# A nanobody against a tyrosine-rich bacterial surface

A tyrosine on a loop, met by several nanobody side chains at once, marks this site on a bacterial Lcl C-terminal domain-containing protein. Beside it lie aromatic residues on strands and aspartates on loops.

Target sequence: MKTILLALLCTLGPLSNASAQTCQSDTIVASTPTERFTDHEDGTVTDTGTGLTWKVCSEGQSYNVSGGGCDSAAATYPWQGALQQAAAVNVASFAGQSDWRLPNQKELNSIIERQCIDPAINLEVFPSTPSDSFRTASPYAGSTDSAWLVYFYNGYGFPYGNSYYYFVRLVRGGQ

Starting nanobody: DVQLQASGGGSVQAGGSLRLSCVASQNISSFFAMGWYRQVPGSQRERVALIFGDIIRYAGSVEGRFTISRDNAKNSIYLQMNNLKPEDSAVYYCRAMGSGDYWGQGTQVTVSS

Computed backbone of the complex, before any changes:
Amino acid sequence: MKTILLALLCTLGPLSNASAQTCQSDTIVASTPTERFTDHEDGTVTDTGTGLTWKVCSEGQSYNVSGGGCDSAAATYPWQGALQQAAAVNVASFAGQSDWRLPNQKELNSIIERQCIDPAINLEVFPSTPSDSFRTASPYAGSTDSAWLVYFYNGYGFPYGNSYYYFVRLVRGGQ
Amino acid sequence: DVQLQASGGGSVQAGGSLRLSCVASQNISSFFAMGWYRQVPGSQRERVALIFGDIIRYAGSVEGRFTISRDNAKNSIYLQMNNLKPEDSAVYYCRAMGSGDYWGQGTQVTVSS
């Protein structure tokens, strides 16, 4: 009888960048489980836990209606540029809405996925999210030229200068 | 204000090695993250290696060839780059994140075939 040797060749090539995210699902409960979000299939999701509606893609990316992903590289903005980008999105009536805005720090923290790093976000809900710092609308009390950022590698908040360039995710709704 | 000074770039043949150094003007234990990034003209800066606490991450294109390390006594991080390829040619920047987000001036790495 001939023995069939089944060699399982796992090519781990490009998975390292896409699967660089590390999640501790065995020991940490998901803080943003996918079922918490209603996907509108128009490039927006509503977080049923907060009542906030988020753009699926980071600014500079394009929502792929047929595939549901985010195409192109995300762009970065100085603080004033982030506010202007929200205004431009509202002029364009993205998803039929005109009340898009830069989130405050508390709102942006609400989509941190605590069981994951690199990035610390639910990639099923927010695909192609850069694993780096995102702008908030929250000013830093220690300097008039600084605002809070969220480092989406791990969700750490830190303040820095408004003239520097960071990623943006827009939000609407809430109270 | 924090200053980062990167050095150790240069020209090497493919298959060669270089070691980059980055010296901070303050105690590097105060940073929650440090790392190396690289940029070719016309492209976005890409993360090459990151230290966050005890966690080290590499870009897939350099894993197994590059090693990031730190020396708290010298307020320095290093990037040992082995088996260099022409596609590793770029300006390399060090970065430190703590009370702010600080970048060194770049050091050029050129790998010729």

Every structure and every effect on binding described here is computed by a prediction model, and none is measured. Numbering runs sequentially along each chain and follows no antibody scheme. Each step makes one mutation in the parent, the best nanobody so far, and is judged against it.

## The Tyr153 loop and the surface facing CDR3

Leu50, in the nanobody's CDR2, rests against that loop tyrosine, the target's Tyr153. What does Leu50→Tyr do? Predicted affinity falls, and the model cannot place the variant reliably. A ring may be too bulky where neighboring side chains already crowd around Tyr153.

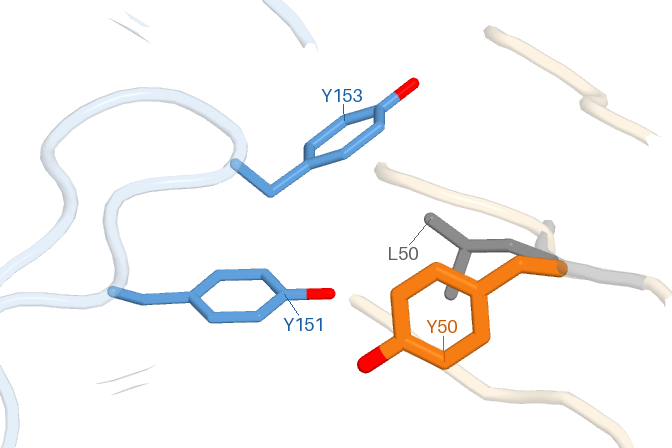
Leu50→Tyr beside the target's Tyr151 and Tyr153, with the old side chain in gray, the new one in orange and target residues in blue. These views use one predicted model apiece and draw its polar contacts as dashes; the description keeps to bonds found in a majority of the models.

Gly98, in CDR3, only grazes the target's Phe158. How does Gly98→Pro fare? It is predicted to be harmful, leaving the binding arrangement uncertain. So faint a contact explains little, but proline restricts the backbone and may exclude a loop shape that glycine allows.

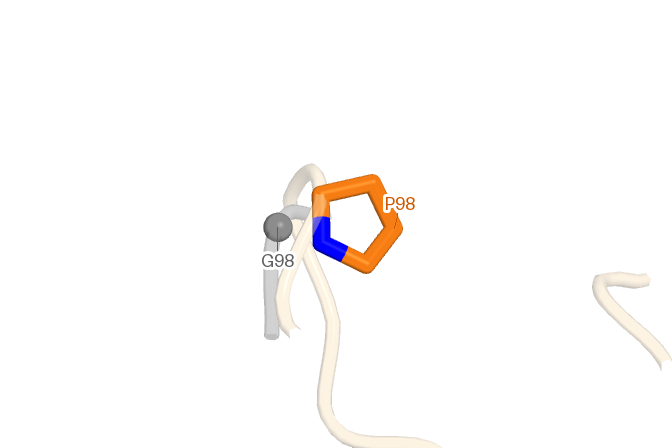
Gly98→Pro, with no target residue close enough to be drawn.

Nearby, Gly100 skims the target's Phe158, Pro159 and Tyr160. What follows from Gly100→Ile? The calculation strongly disfavors it and finds no dependable fit. Although these neighbors could suit a nonpolar group, the loop may lack the room or the backbone geometry for a branched side chain.

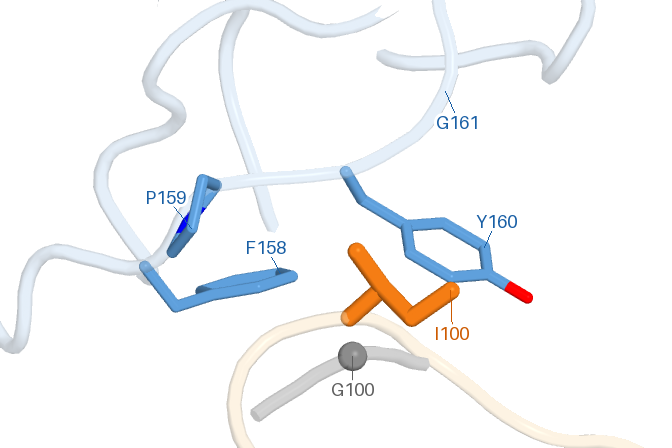
Gly100→Ile near the target's Phe158, Pro159 and Tyr160.

Met97, also in CDR3, lies against the target's Tyr151 and Phe158. What is the effect of Met97→Lys? It is predicted to diminish binding, and no trustworthy complex emerges. Lysine is similarly long and flexible, but its charge is probably costly to shield from water against these rings.

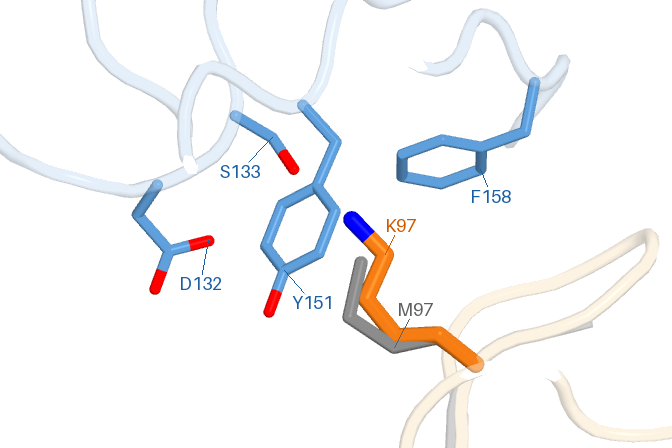
Met97→Lys with the target's Asp132, Tyr151 and Phe158.

Arg95, at the base of CDR3, forms a salt bridge with the target's Asp132. What happens with Arg95→Trp? Predicted affinity is much lower, and the nanobody's placement becomes doubtful. Tryptophan cannot supply the positive charge, so the likely cost is an unpartnered aspartate, perhaps with crowding from the large ring.

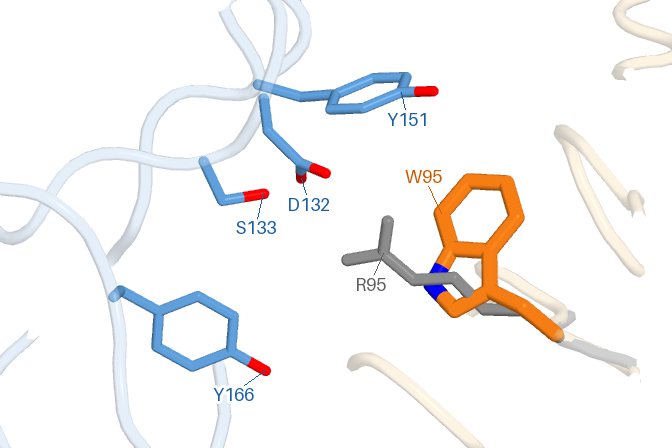
Arg95→Trp with the target's Asp132, Tyr151 and Tyr166.

Back at Gly100, in light contact with the target's Phe158, Pro159 and Tyr160, what does Gly100→Asn bring? It is predicted to be harmful, with no secure docking. Since both polar and nonpolar replacements lose ground, glycine's small size or backbone freedom seems to be what counts.

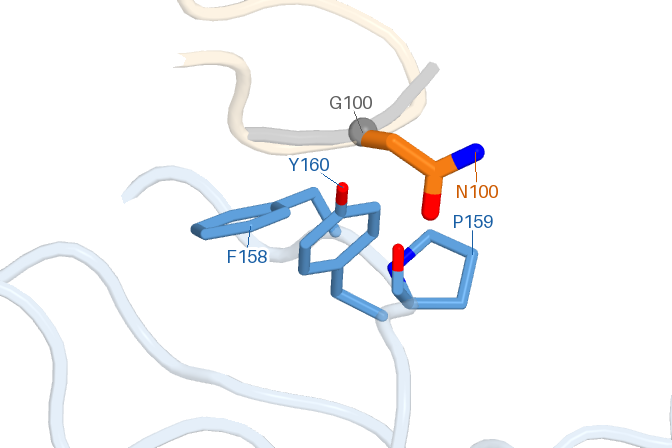
Gly100→Asn near the target's Phe158, Pro159 and Tyr160.

## Around Thr22 and the aromatic strands

Arg57, in CDR2, hydrogen-bonds to the target's Thr22 and leans on its Tyr153. Where does Arg57→Ser lead? Predicted affinity falls, and the model is unsure where the nanobody sits. Serine can hydrogen-bond, but it probably lacks the reach to serve both partners, and it has no positive charge.

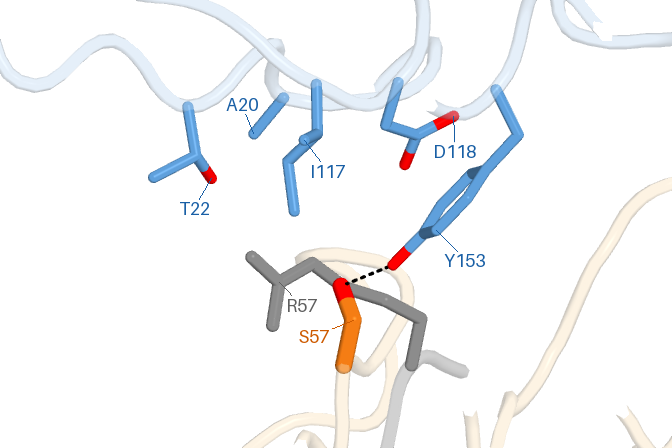
Arg57→Ser with the target's Thr22, Asp118 and Tyr153.

The parent still has Met97 against the target's Tyr151 and Phe158. How does Met97→Tyr compare? The calculation disfavors it and yields no convincing complex. Aromatic neighbors do not guarantee room for another ring, and a rigid tyrosine with a polar tip may fit poorly here.

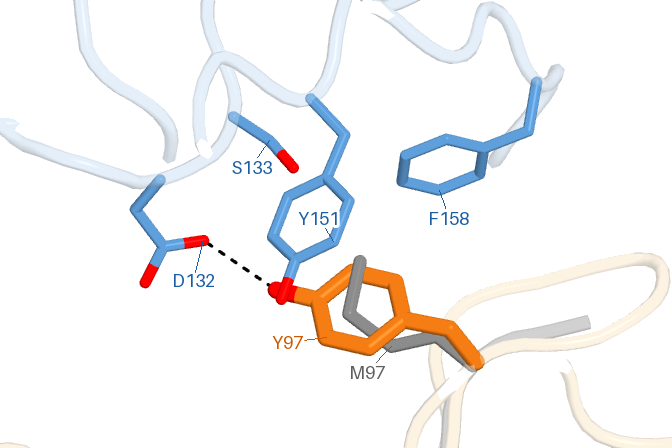
Met97→Tyr with the target's Asp132, Tyr151 and Phe158.

With methionine packed on those same target rings, what about Met97→Leu? It is predicted to boost binding, and Leu97 is carried forward. Leucine keeps the contacts with Tyr151 and Phe158, so the gain does not come from new partners. A compact nonpolar side chain may simply fill the space better and give up less freedom on binding.

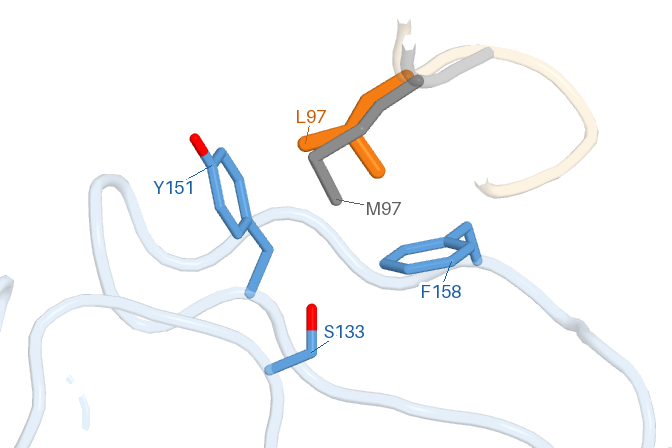
Met97→Leu with the target's Ser133, Tyr151 and Phe158.

In this new parent, Phe32 of CDR1 rests on the target's Tyr151 and Tyr156. What does Phe32→Trp change? Predicted affinity rises, and Trp32 joins Leu97 in the parent. Tryptophan retains both tyrosines and also reaches the target's Phe158, suggesting that its broader ring covers the patch more fully. Elsewhere, the nanobody's framework Gln44 gains a hydrogen bond to the backbone of the target's Ala74, while its Ile55 and Asp101 stop packing on the target's Ile117 and Phe158, respectively. These shifts may also contribute.

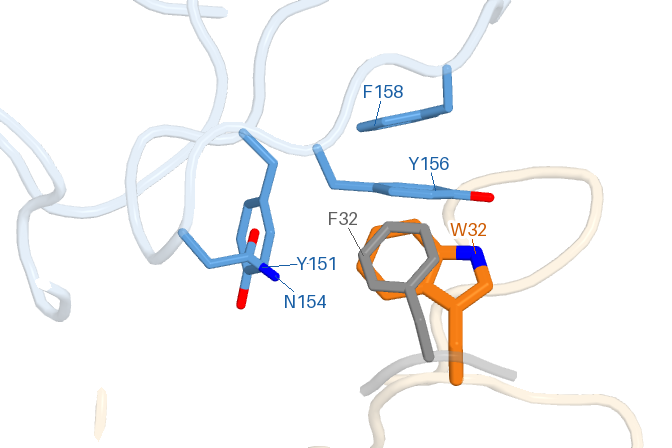
Phe32→Trp with the target's Tyr151, Tyr156 and Phe158.

## From Asp118 across to Tyr160

The nanobody's Arg57 now hydrogen-bonds to the target's Thr22 and Ala20 backbone, packs against Tyr153 and Asp118, and forms a salt bridge with that aspartate. How does Arg57→Tyr turn out? It is predicted to be very harmful, and the complex is no longer well defined. Tyrosine offers bulk and a hydroxyl but, like serine, probably cannot replace arginine's combination of reach, charge and hydrogen-bond donors.

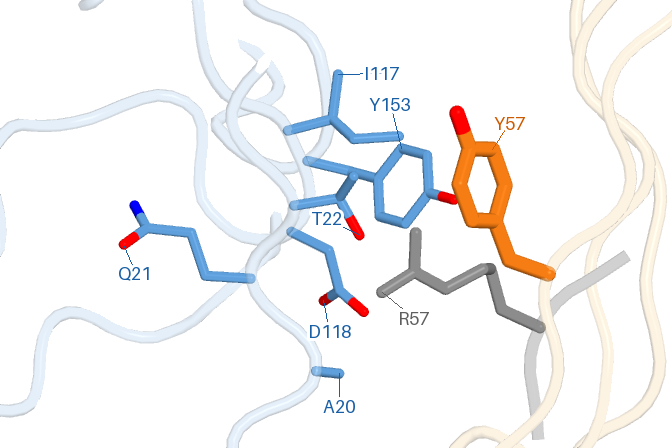
Arg57→Tyr with the target's Ala20, Thr22, Asp118 and Tyr153.

Tyr102, at the end of CDR3, makes only glancing contact with the target's Tyr160 in this parent. What comes of Tyr102→Asp? Predicted affinity falls sharply, with no reliable placement. The light contact does not account for so large a change. The ring may support CDR3, or a second negative charge next to the nanobody's Asp101 may be unfavorable.

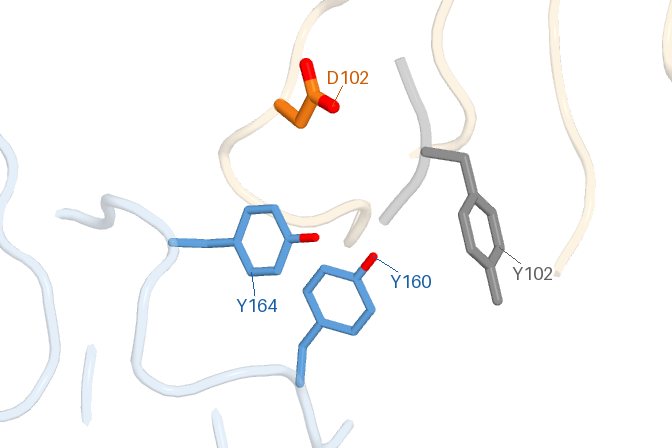
Tyr102→Asp near the target's Tyr160 and Tyr164.

Leu97 sits against the target's Tyr151 and Phe158. What is the result of Leu97→Arg? The calculation strongly disfavors it and cannot settle on a binding mode. Arginine often pairs well with aromatic rings, but the results with lysine, tyrosine and leucine also suggest that this spot prefers a moderately sized, nonpolar side chain.

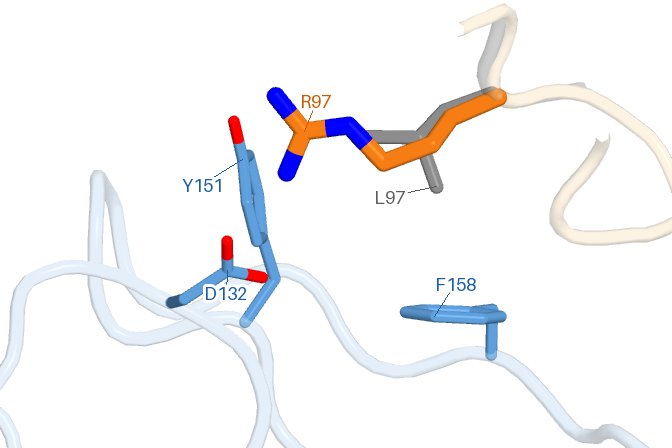
Leu97→Arg with the target's Asp132, Tyr151 and Phe158.

Gly100 now brushes only the target's Tyr160. How does Gly100→Asn behave in a parent carrying Trp32 and Leu97? Predicted affinity is far lower, and the docking is again uncertain. The same direction in two backgrounds supports the idea that the loop needs glycine here.

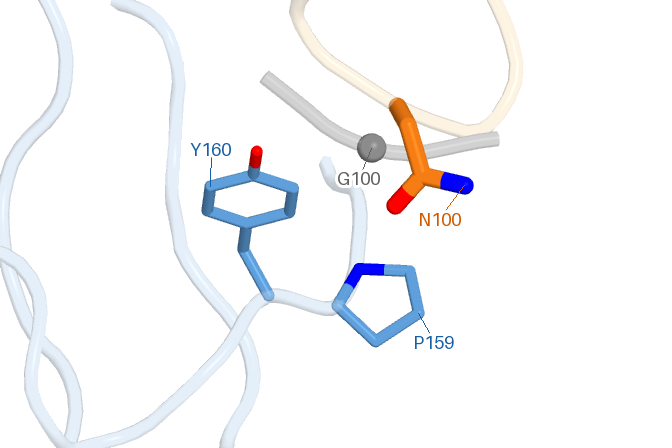
Gly100→Asn near the target's Pro159 and Tyr160.

## CDR2 beside Tyr153 and Asn154

Phe52, in CDR2, packs against the target's Tyr153 and Asn154. What does Phe52→Lys produce? It is predicted to diminish binding greatly, and the model offers no credible arrangement. A long, charged side chain is probably a poor substitute for a nonpolar surface against the tyrosine.

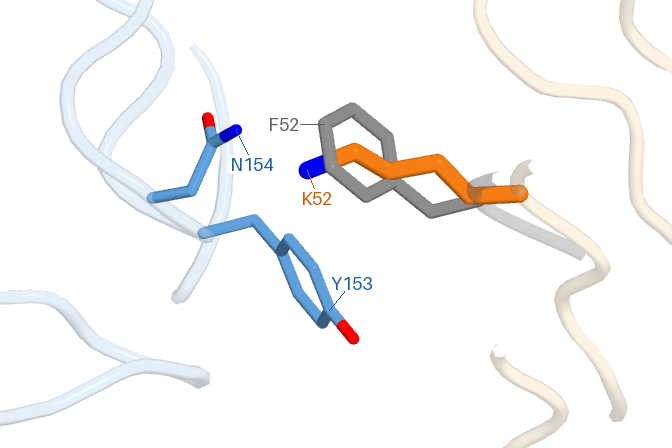
Phe52→Lys with the target's Tyr153 and Asn154.

Starting again from phenylalanine against the target's Tyr153 and Asn154, what does Phe52→Val do? Predicted affinity is much higher, and Val52 is kept. Valine stays on Tyr153 but no longer touches Asn154, while across the interface the nanobody's Tyr102 settles against the target's Tyr160. The local contacts alone do not explain the gain. Unlike lysine, valine remains nonpolar, and its smaller size may let the whole nanobody seat more comfortably.

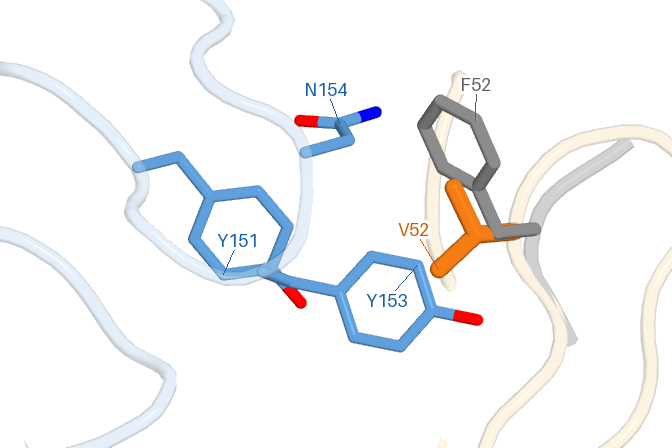
Phe52→Val with the target's Tyr151, Tyr153 and Asn154.

## The whole interface

The best design overall carries Phe32→Trp, Phe52→Val and Met97→Leu. Its predicted affinity is far higher than that of the starting nanobody, and the model is confident about its interface.

Final nanobody: DVQLQASGGGSVQAGGSLRLSCVASQNISSFWAMGWYRQVPGSQRERVALIVGDIIRYAGSVEGRFTISRDNAKNSIYLQMNNLKPEDSAVYYCRALGSGDYWGQGTQVTVSS

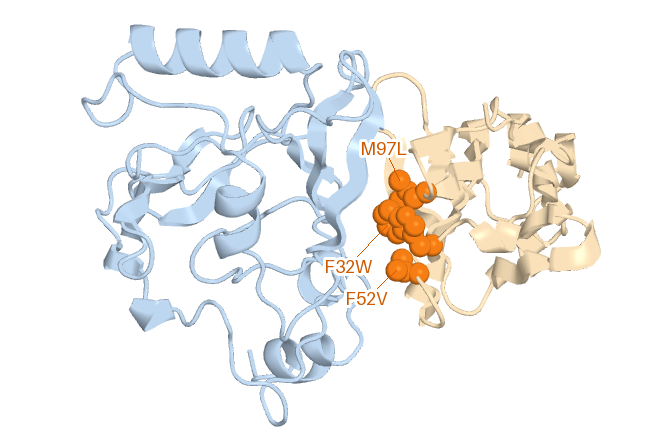
The whole final complex, with the target in pale blue, the nanobody in pale orange and the side chains that differ from the start as orange spheres.

The predictions favor nonpolar side chains sized to each part of the target's aromatic surface. The strand patch of Tyr151, Tyr156 and Phe158 suits a broad tryptophan at nanobody position 32, with a compact leucine beside it at 97. The target's Tyr153 suits modest aliphatic partners, leucine at 50 and valine at 52.

Around this core, the calculation favors keeping the nanobody's arginines: Arg95 for the target's Asp132, and Arg57 for its Asp118, Thr22 and Tyr153. In CDR3 it prefers glycine at 98 and 100, and tyrosine at 102 against the target's Tyr160. The modelled interface also pairs the nanobody's Arg47 with Asp118, its Gln44 with the Ala74 backbone, and its Asp101 with Tyr160 and Tyr166, although no step tests those positions.

The changes to avoid, by these predictions, are a positive charge at 52 or 97, a tyrosine ring at 50 or 97, an aspartate at 102, and the loss of either tested arginine or either tested CDR3 glycine.